Stepwise mutation of a nanobody against ribosome-binding factor A

The target is ribosome-binding factor A from a Planctomycetaceae bacterium, a member of a protein family that assists maturation of the small ribosomal subunit.

Target sequence: MSSRRLARMAQAIRESVSSAILSELKDPRVQDVTVVGVDVAGDLRSALVRVTVRGDAKSQSLTLHGLRSARGFLQSRIGDRLKTRYTPVLEFALDDEARQHLEAAQLLKEIEQERILSVETSEESMDSD

Starting binder, a nanobody of 118 residues: QVQLVESGGGLVQAGGSLRLSCVVSGSISRYWNMGWYRQAPGKQRELVAAIDSDGSTYYVDSVKGRFTISKDNAKKTVYLQMNSLKPEDTADYFCNLNEYSPRGESVWGQGTQVTVSS

A model of the two together, with the target as the first chain:
Amino acid sequence: MSSRRLARMAQAIRESVSSAILSELKDPRVQDVTVVGVDVAGDLRSALVRVTVRGDAKSQSLTLHGLRSARGFLQSRIGDRLKTRYTPVLEFALDDEARQHLEAAQLLKEIEQERILSVETSEESMDSD
Amino acid sequence: QVQLVESGGGLVQAGGSLRLSCVVSGSISRYWNMGWYRQAPGKQRELVAAIDSDGSTYYVDSVKGRFTISKDNAKKTVYLQMNSLKPEDTADYFCNLNEYSPRGESVWGQGTQVTVSS
Repeated sequence: MSSRRLARMAQAIRESVSSAILSELKDPRVQDVTVVGVDVAGDLRSALVRVTVRGDAKSQSLTLHGLRSARGFLQSRIGDRLKTRYTPVLEFALDDEARQHLEAAQLLKEIEQERILSVETSEESMDSD
Repeated sequence: QVQLVESGGGLVQAGGSLRLSCVVSGSISRYWNMGWYRQAPGKQRELVAAIDSDGSTYYVDSVKGRFTISKDNAKKTVYLQMNSLKPEDTADYFCNLNEYSPRGESVWGQGTQVTVSS
């Protein structure tokens, strides 16, 4: 995958997600969120959406859960815009200094592993149907 | 318009249980999230538990292990099972629905009072 194609896809995802947060996600949990960047995996199967969230750690965790609840909707909107055969799976993470130093592929692995562990350590009712 | 009707509140002794129900009237989009919030007198409304259209759940720490949120898609109803109730759980409980669509809305019910006596 060329770097120009990845950058174009990342920008399209950034624009779609940012617009949806502003105008379509009227969820009390999703407040004070700014999309600061998007990293698309080279195989186009996943994209990391990096956000800043104002507030303390509990507010940030709650907002991330709200964004994840909207994942299907956001992926649907991106699919309509990109007009590709499939849409990358969106992952959401806080943008902080430690994460800025990681390779996109490694960070996506860490976020995916954290998401899996969160599901496994949360109530079993967290399984998706 | 979508409307929410809560029920199941009441007076219960500490250690007791209640089950709150939230019935959704009208059509809802494919992508949604519902949650239970509570507000005690003089305090701000706070999230208690949430469930989304794919069944993923979230709980605040103060209710983990005691409260369970669940849904029945056929009845368009979301439940909050509250066990091991404590006096600090006393509050008005509100159901919230967030529809994720181009005309997405955040809808609130009227509330149902839960009072836990010592």

The site on the target comprises a helix end and the loop that follows it, from Ser23 to Arg29, together with a helical surface between Lys58 and Arg77. Residues are numbered sequentially along each chain, without an antibody numbering scheme. All structures and effects on binding described here are computed, not measured.

Step 1 changes binder Tyr100 to Val. This CDR3 tyrosine lies against target Leu25, Asp27, Ser69, Ala70 and Phe73 and hydrogen-bonds to Asp27 and Arg29. Introduced into the binder, the mutation gives a predicted affinity that is severely compromised. The variant cannot be placed reliably on the target. Valine is probably too short to span loop and helix, and it has no hydroxyl for hydrogen bonding.

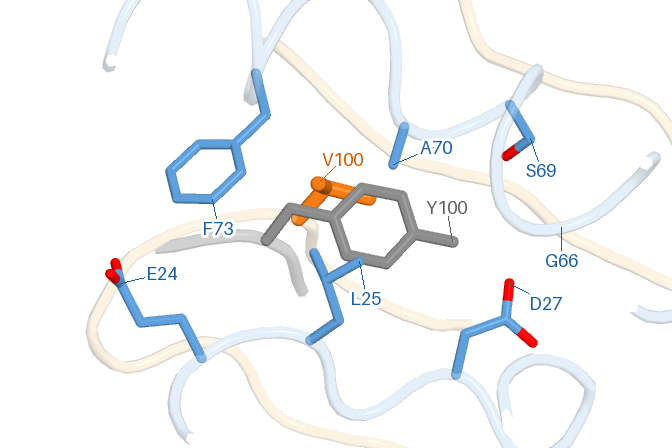
Binder Tyr100 to Val, with the old side chain in gray, the new one in orange and target residues, including Leu25, Asp27 and Phe73, in blue. Here and below, any dashes link polar atoms that lie close in one sampled model; only those that persist from model to model count as bonds in the text.

Step 2 combines Gly55 to Val in CDR2 with Tyr100 to Arg and Pro102 to Thr in CDR3. Unlike Tyr100, Gly55 has no stable contact, and Pro102 only grazes target Glu24, Phe73 and Arg77. Following these mutations, the binder is expected to bind far less tightly. No dependable pose emerges. Arginine would replace an aromatic ring with a positive charge near target Arg29, a plausible penalty that cannot be separated from the other changes.

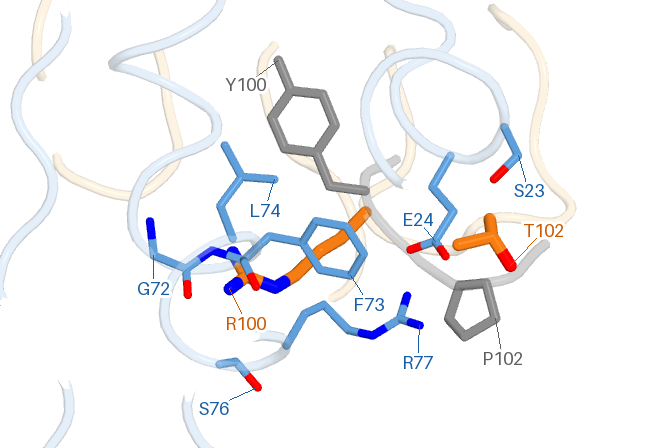
Tyr100 to Arg and Pro102 to Thr, overlaid on the earlier pose near target Glu24, Phe73 and Arg77.

Step 3 introduces Asn33 to Val in CDR1, with Asn98 to Glu and Ser101 to Asp in CDR3. Asn33 hydrogen-bonds to target Arg29, Asn98 rests on target Asp27, and Ser101 brushes target Glu24 and Phe73. If these mutations go ahead, the current lead is predicted to remain much the better binder. The variant's position is uncertain. The new carboxylates may be repelled by target Glu24 and Asp27, and a valine side chain cannot hydrogen-bond.

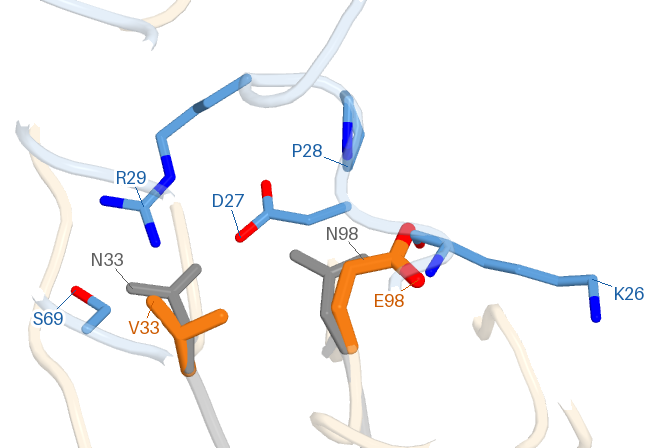
Asn98 to Glu and Asn33 to Val, overlaid on the earlier pose near target Lys26, Asp27 and Arg29.

Step 4 changes Thr57 to Ser at a CDR2 position with no lasting target contact. Predicted binding with this mutation roughly holds, and the starting design stays the current lead. The pose shifts, but serine also makes no stable contact, which suggests that the threonine methyl contributes little.

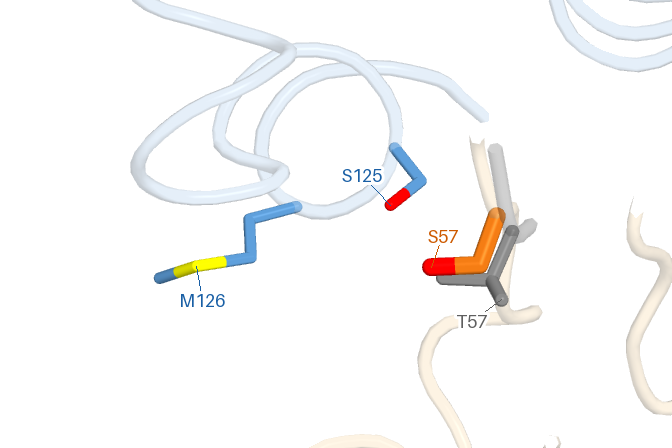
Thr57 to Ser, shown with target Ser125 and Met126.

Step 5 combines Tyr31 to Lys, Asn98 to Leu and Ser101 to Asp. Tyr31, in CDR1, covers target Gly72, Phe73 and Ser76, while Asn98 meets target Asp27 and Ser101 makes only glancing contact. The computed call on binding is far worse. No bound arrangement is well defined. Loss of the ring at position 31, loss of a polar group at 98 and an added acid near target Glu24 could each contribute.

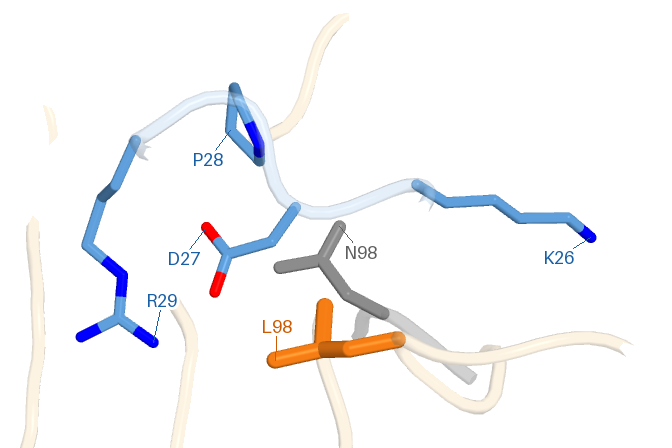
Asn98 to Leu, shown with target Lys26, Asp27, Pro28 and Arg29.

Step 6 introduces Asp52 to Glu in CDR2, with Glu99 to Lys and Ser101 to Gly in CDR3. Asp52 touches and hydrogen-bonds to target Ser69, and both Glu99 and Ser101 graze target Glu24. Modelled binding after these mutations is better than that of the current lead, and all three are carried forward. Glu52 keeps the Ser69 contacts and adds a salt bridge to target Arg29. Gly101 forms a backbone-to-backbone hydrogen bond with target Glu24, binder Pro102 settles against that same residue, and binder Asn33 gains a hydrogen bond to target Asp27. Glycine may let the backbone approach more closely, and lysine may relieve repulsion from Glu24 despite having no stable contact. The step does not isolate any one cause.

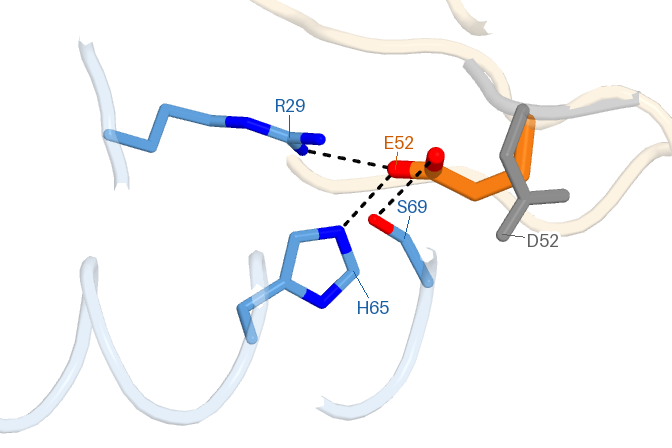
Asp52 to Glu, shown with target Arg29, His65 and Ser69.

Step 7 changes Tyr31 to Gly, removing the ring that lies over target Gly72, Phe73 and Ser76. Introduced into the current lead, this mutation gives a greatly reduced predicted affinity. Glycine makes no stable contact, and the bond from binder Asn33 to target Asp27 disappears. The ring probably supplies important packing against the helix.

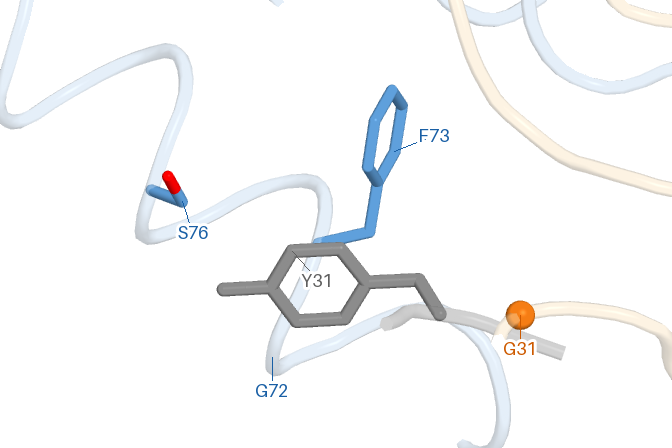
Tyr31 to Gly, shown with target Gly72, Phe73 and Ser76.

Step 8 changes Asn33 to Ser, where the asparagine now hydrogen-bonds to target Asp27. Following this mutation, the binder is predicted to bind more tightly, and it becomes the current lead. Ser33 hydrogen-bonds to both Asp27 and Arg29 of the target. A compact hydroxyl, able to donate and accept, appears to fit this charged pair better than the longer amide.

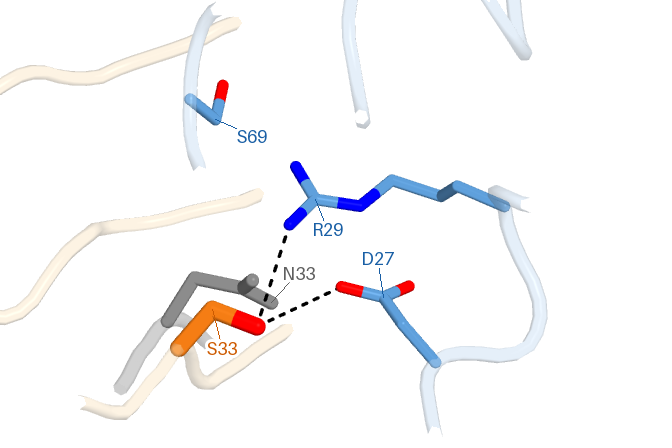
Asn33 to Ser, shown with target Asp27, Arg29 and Ser69.

Step 9 applies Tyr31 to Gly with Ser33 in place, the tyrosine still contacting target Gly72, Phe73 and Ser76. If this mutation goes ahead, the current lead is expected to be the better binder by far. Gly31 again has no persistent contact, the pose shifts, and binder Asn98 gains a hydrogen bond to target Asp27. That bond apparently cannot make up for the lost packing.

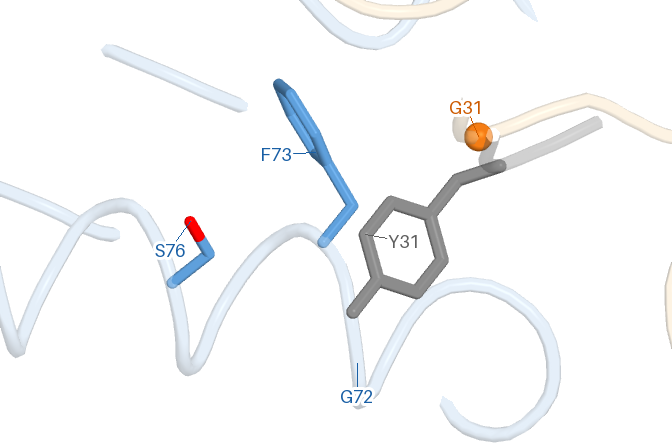
Tyr31 to Gly, drawn beside target Gly72, Phe73 and Ser76.

Step 10 changes Tyr31 to Met, facing the same helical patch. Computed binding with this mutation worsens sharply. Methionine touches target Phe73 but loses Gly72 and Ser76. Together with the glycine results, this suggests that the patch favors a broad, flat ring and that hydrophobicity alone is insufficient.

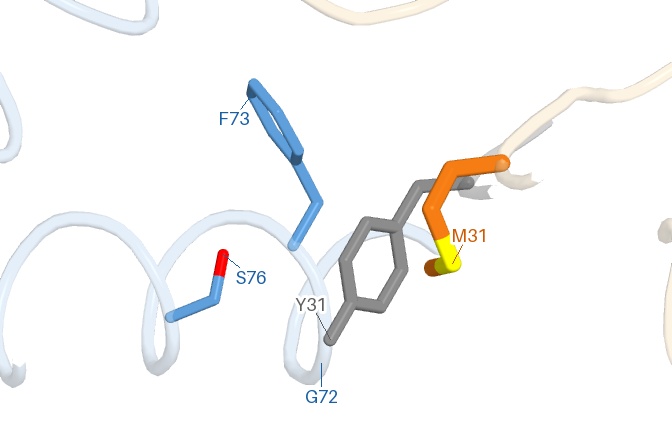
Tyr31 to Met, shown with target Gly72, Phe73 and Ser76.

Step 11 changes Gly101 to His, at the residue whose backbone bonds to that of target Glu24. The prediction for this mutation is far weaker binding. The variant has no reliable pose. Histidine may crowd the close backbone approach or disfavor a conformation open to glycine, consistent with the earlier serine lacking this bond.

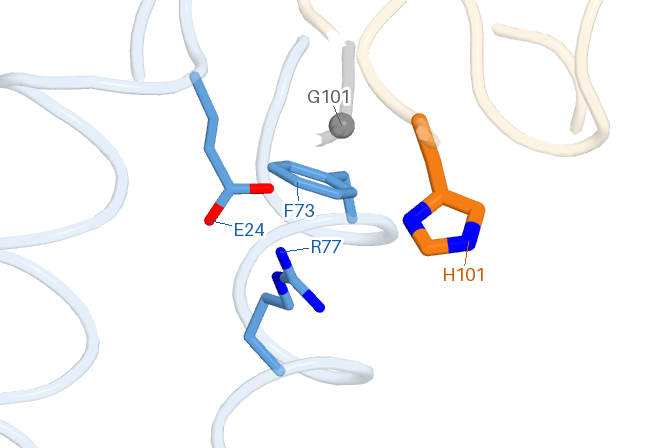
Gly101 to His, shown with target Glu24, Phe73 and Arg77.

Step 12 combines Glu52 to Pro, Lys99 to Ser and Tyr100 to His. Glu52 engages target Arg29 and Ser69, Lys99 skims target Glu24, and Tyr100 links the target loop to Ala70 and Phe73. Predicted binding after these mutations is much worse than that of the current lead. The complex is poorly defined. Histidine lacks the reach of tyrosine and proline may distort CDR2, but their separate effects are unknown.

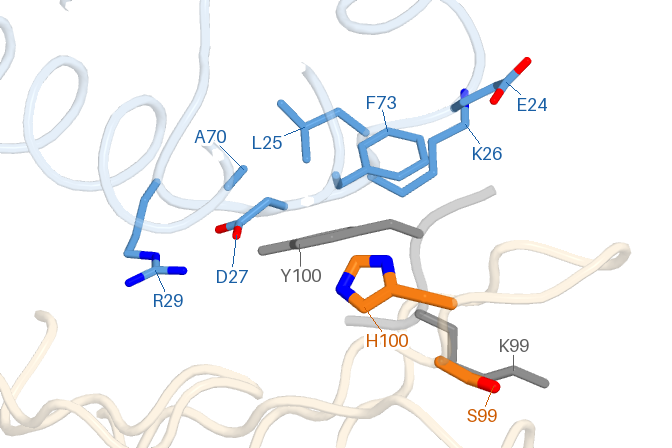
Tyr100 to His and Lys99 to Ser, overlaid on the earlier pose near target Glu24, Asp27, Arg29 and Phe73.

Step 13 introduces Tyr31 to Arg, Asn98 to Gln and Tyr100 to Phe. Tyr31 covers the patch around target Phe73, Asn98 lies against target Lys26 and Asp27, and Tyr100 hydrogen-bonds to target Asp27 and Arg29. Together in the binder, these mutations give a modelled affinity that is heavily compromised. No trustworthy placement results. Phenylalanine keeps the ring without the hydroxyl, but replacing Tyr31 is costly even alone, so the hydroxyl's importance remains unproven.

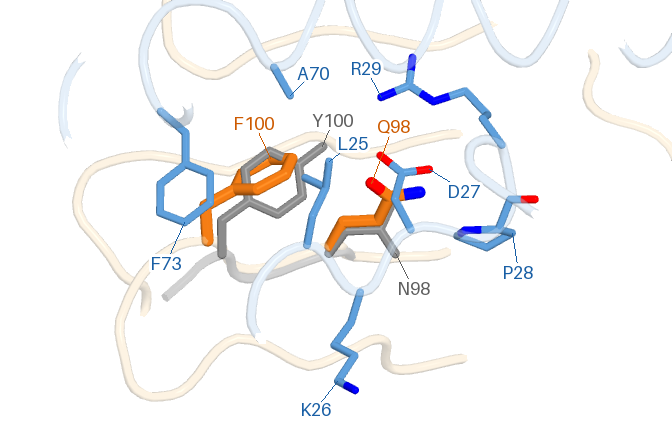
Tyr100 to Phe and Asn98 to Gln, overlaid on the earlier pose near target Lys26, Asp27, Arg29 and Phe73.

Step 14 changes Glu52 to Asp, the starting residue. The glutamate forms a salt bridge with target Arg29 and both touches and hydrogen-bonds to target Ser69. Following this mutation, the binder is expected to bind more tightly, and it becomes the current lead. Asp52 retains only the packing against Ser69. Binder Asn98 gains a hydrogen bond to target Asp27, while binder framework residues Tyr37 and Leu47 lose contact with target Pro28 and Arg29, respectively. These contacts do not readily explain the gain.

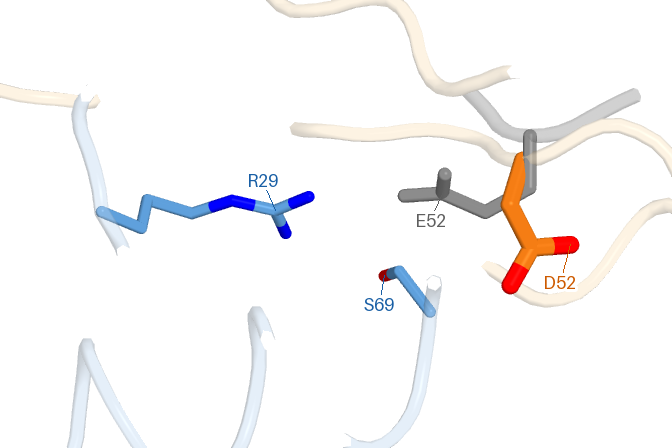
Glu52 to Asp, shown with target Arg29 and Ser69.

Step 15 changes Asp52 to Tyr, where the aspartate rests against target Ser69. If this mutation goes ahead, the current lead is predicted to remain the far stronger binder. The variant adopts a different pose, with Tyr52 against target Ser46, Val89 and Glu91. The ring is probably too large for the space beside Ser69.

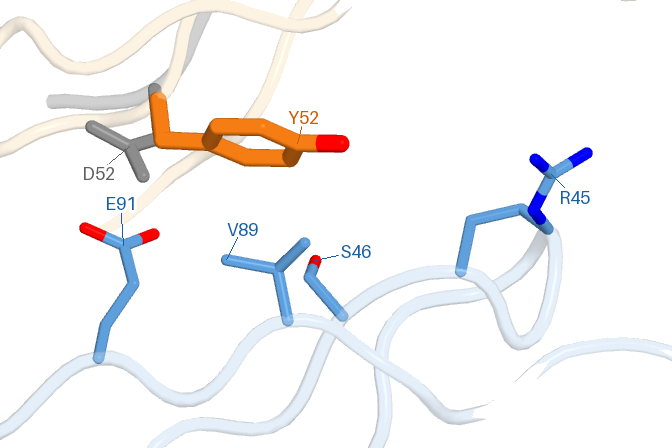
Asp52 to Tyr, with the old binder overlaid on the new pose near target Arg45, Ser46, Val89 and Glu91.

The best design overall is the one from step 14, which differs from the start by Asn33 to Ser, Glu99 to Lys and Ser101 to Gly. Its predicted binding is far better than that of the starting design, and its interface is modelled with confidence.

Final sequence: QVQLVESGGGLVQAGGSLRLSCVVSGSISRYWSMGWYRQAPGKQRELVAAIDSDGSTYYVDSVKGRFTISKDNAKKTVYLQMNSLKPEDTADYFCNLNKYGPRGESVWGQGTQVTVSS

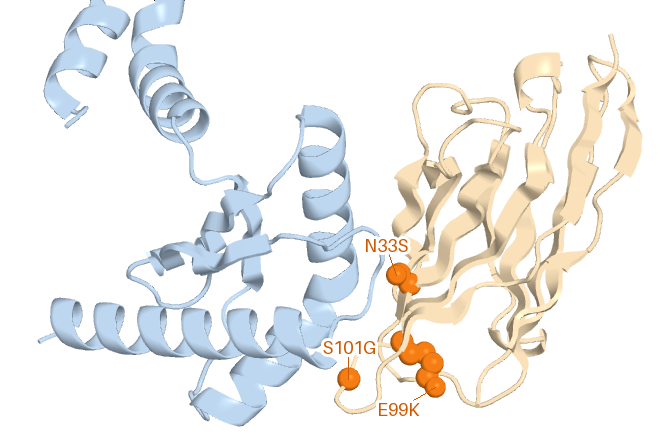
The whole final complex, with the target in pale blue, the binder in pale orange and side chains that differ from the start as orange spheres.

The predictions favor a binder built around two tyrosines, with Tyr31 covering target Gly72, Phe73 and Ser76, and Tyr100 lodged among target Leu25, Asp27, Ala70 and Phe73 while hydrogen-bonding to Asp27. Around them, they favor a small hydroxyl at binder position 33 for target Asp27 and Arg29, and the short aspartate at 52 beside target Ser69. Glycine at 101 suits the backbone bond to target Glu24. Asn98 and Lys99 belong to the best design, although neither is tested alone. Binder Leu47 and Tyr58 add packing around target Leu62, and binder Asn96 and Trp108 meet target Pro28, all at positions left unvaried.

The predictions argue against replacing either tyrosine and against bulk at binder positions 52 and 101. Less certainly, they disfavor acidic CDR3 residues near target Glu24 and Asp27. They also caution against judging a residue by its apparent bonds, since with Ser33 in place Asp52 is preferred to a glutamate that forms a salt bridge.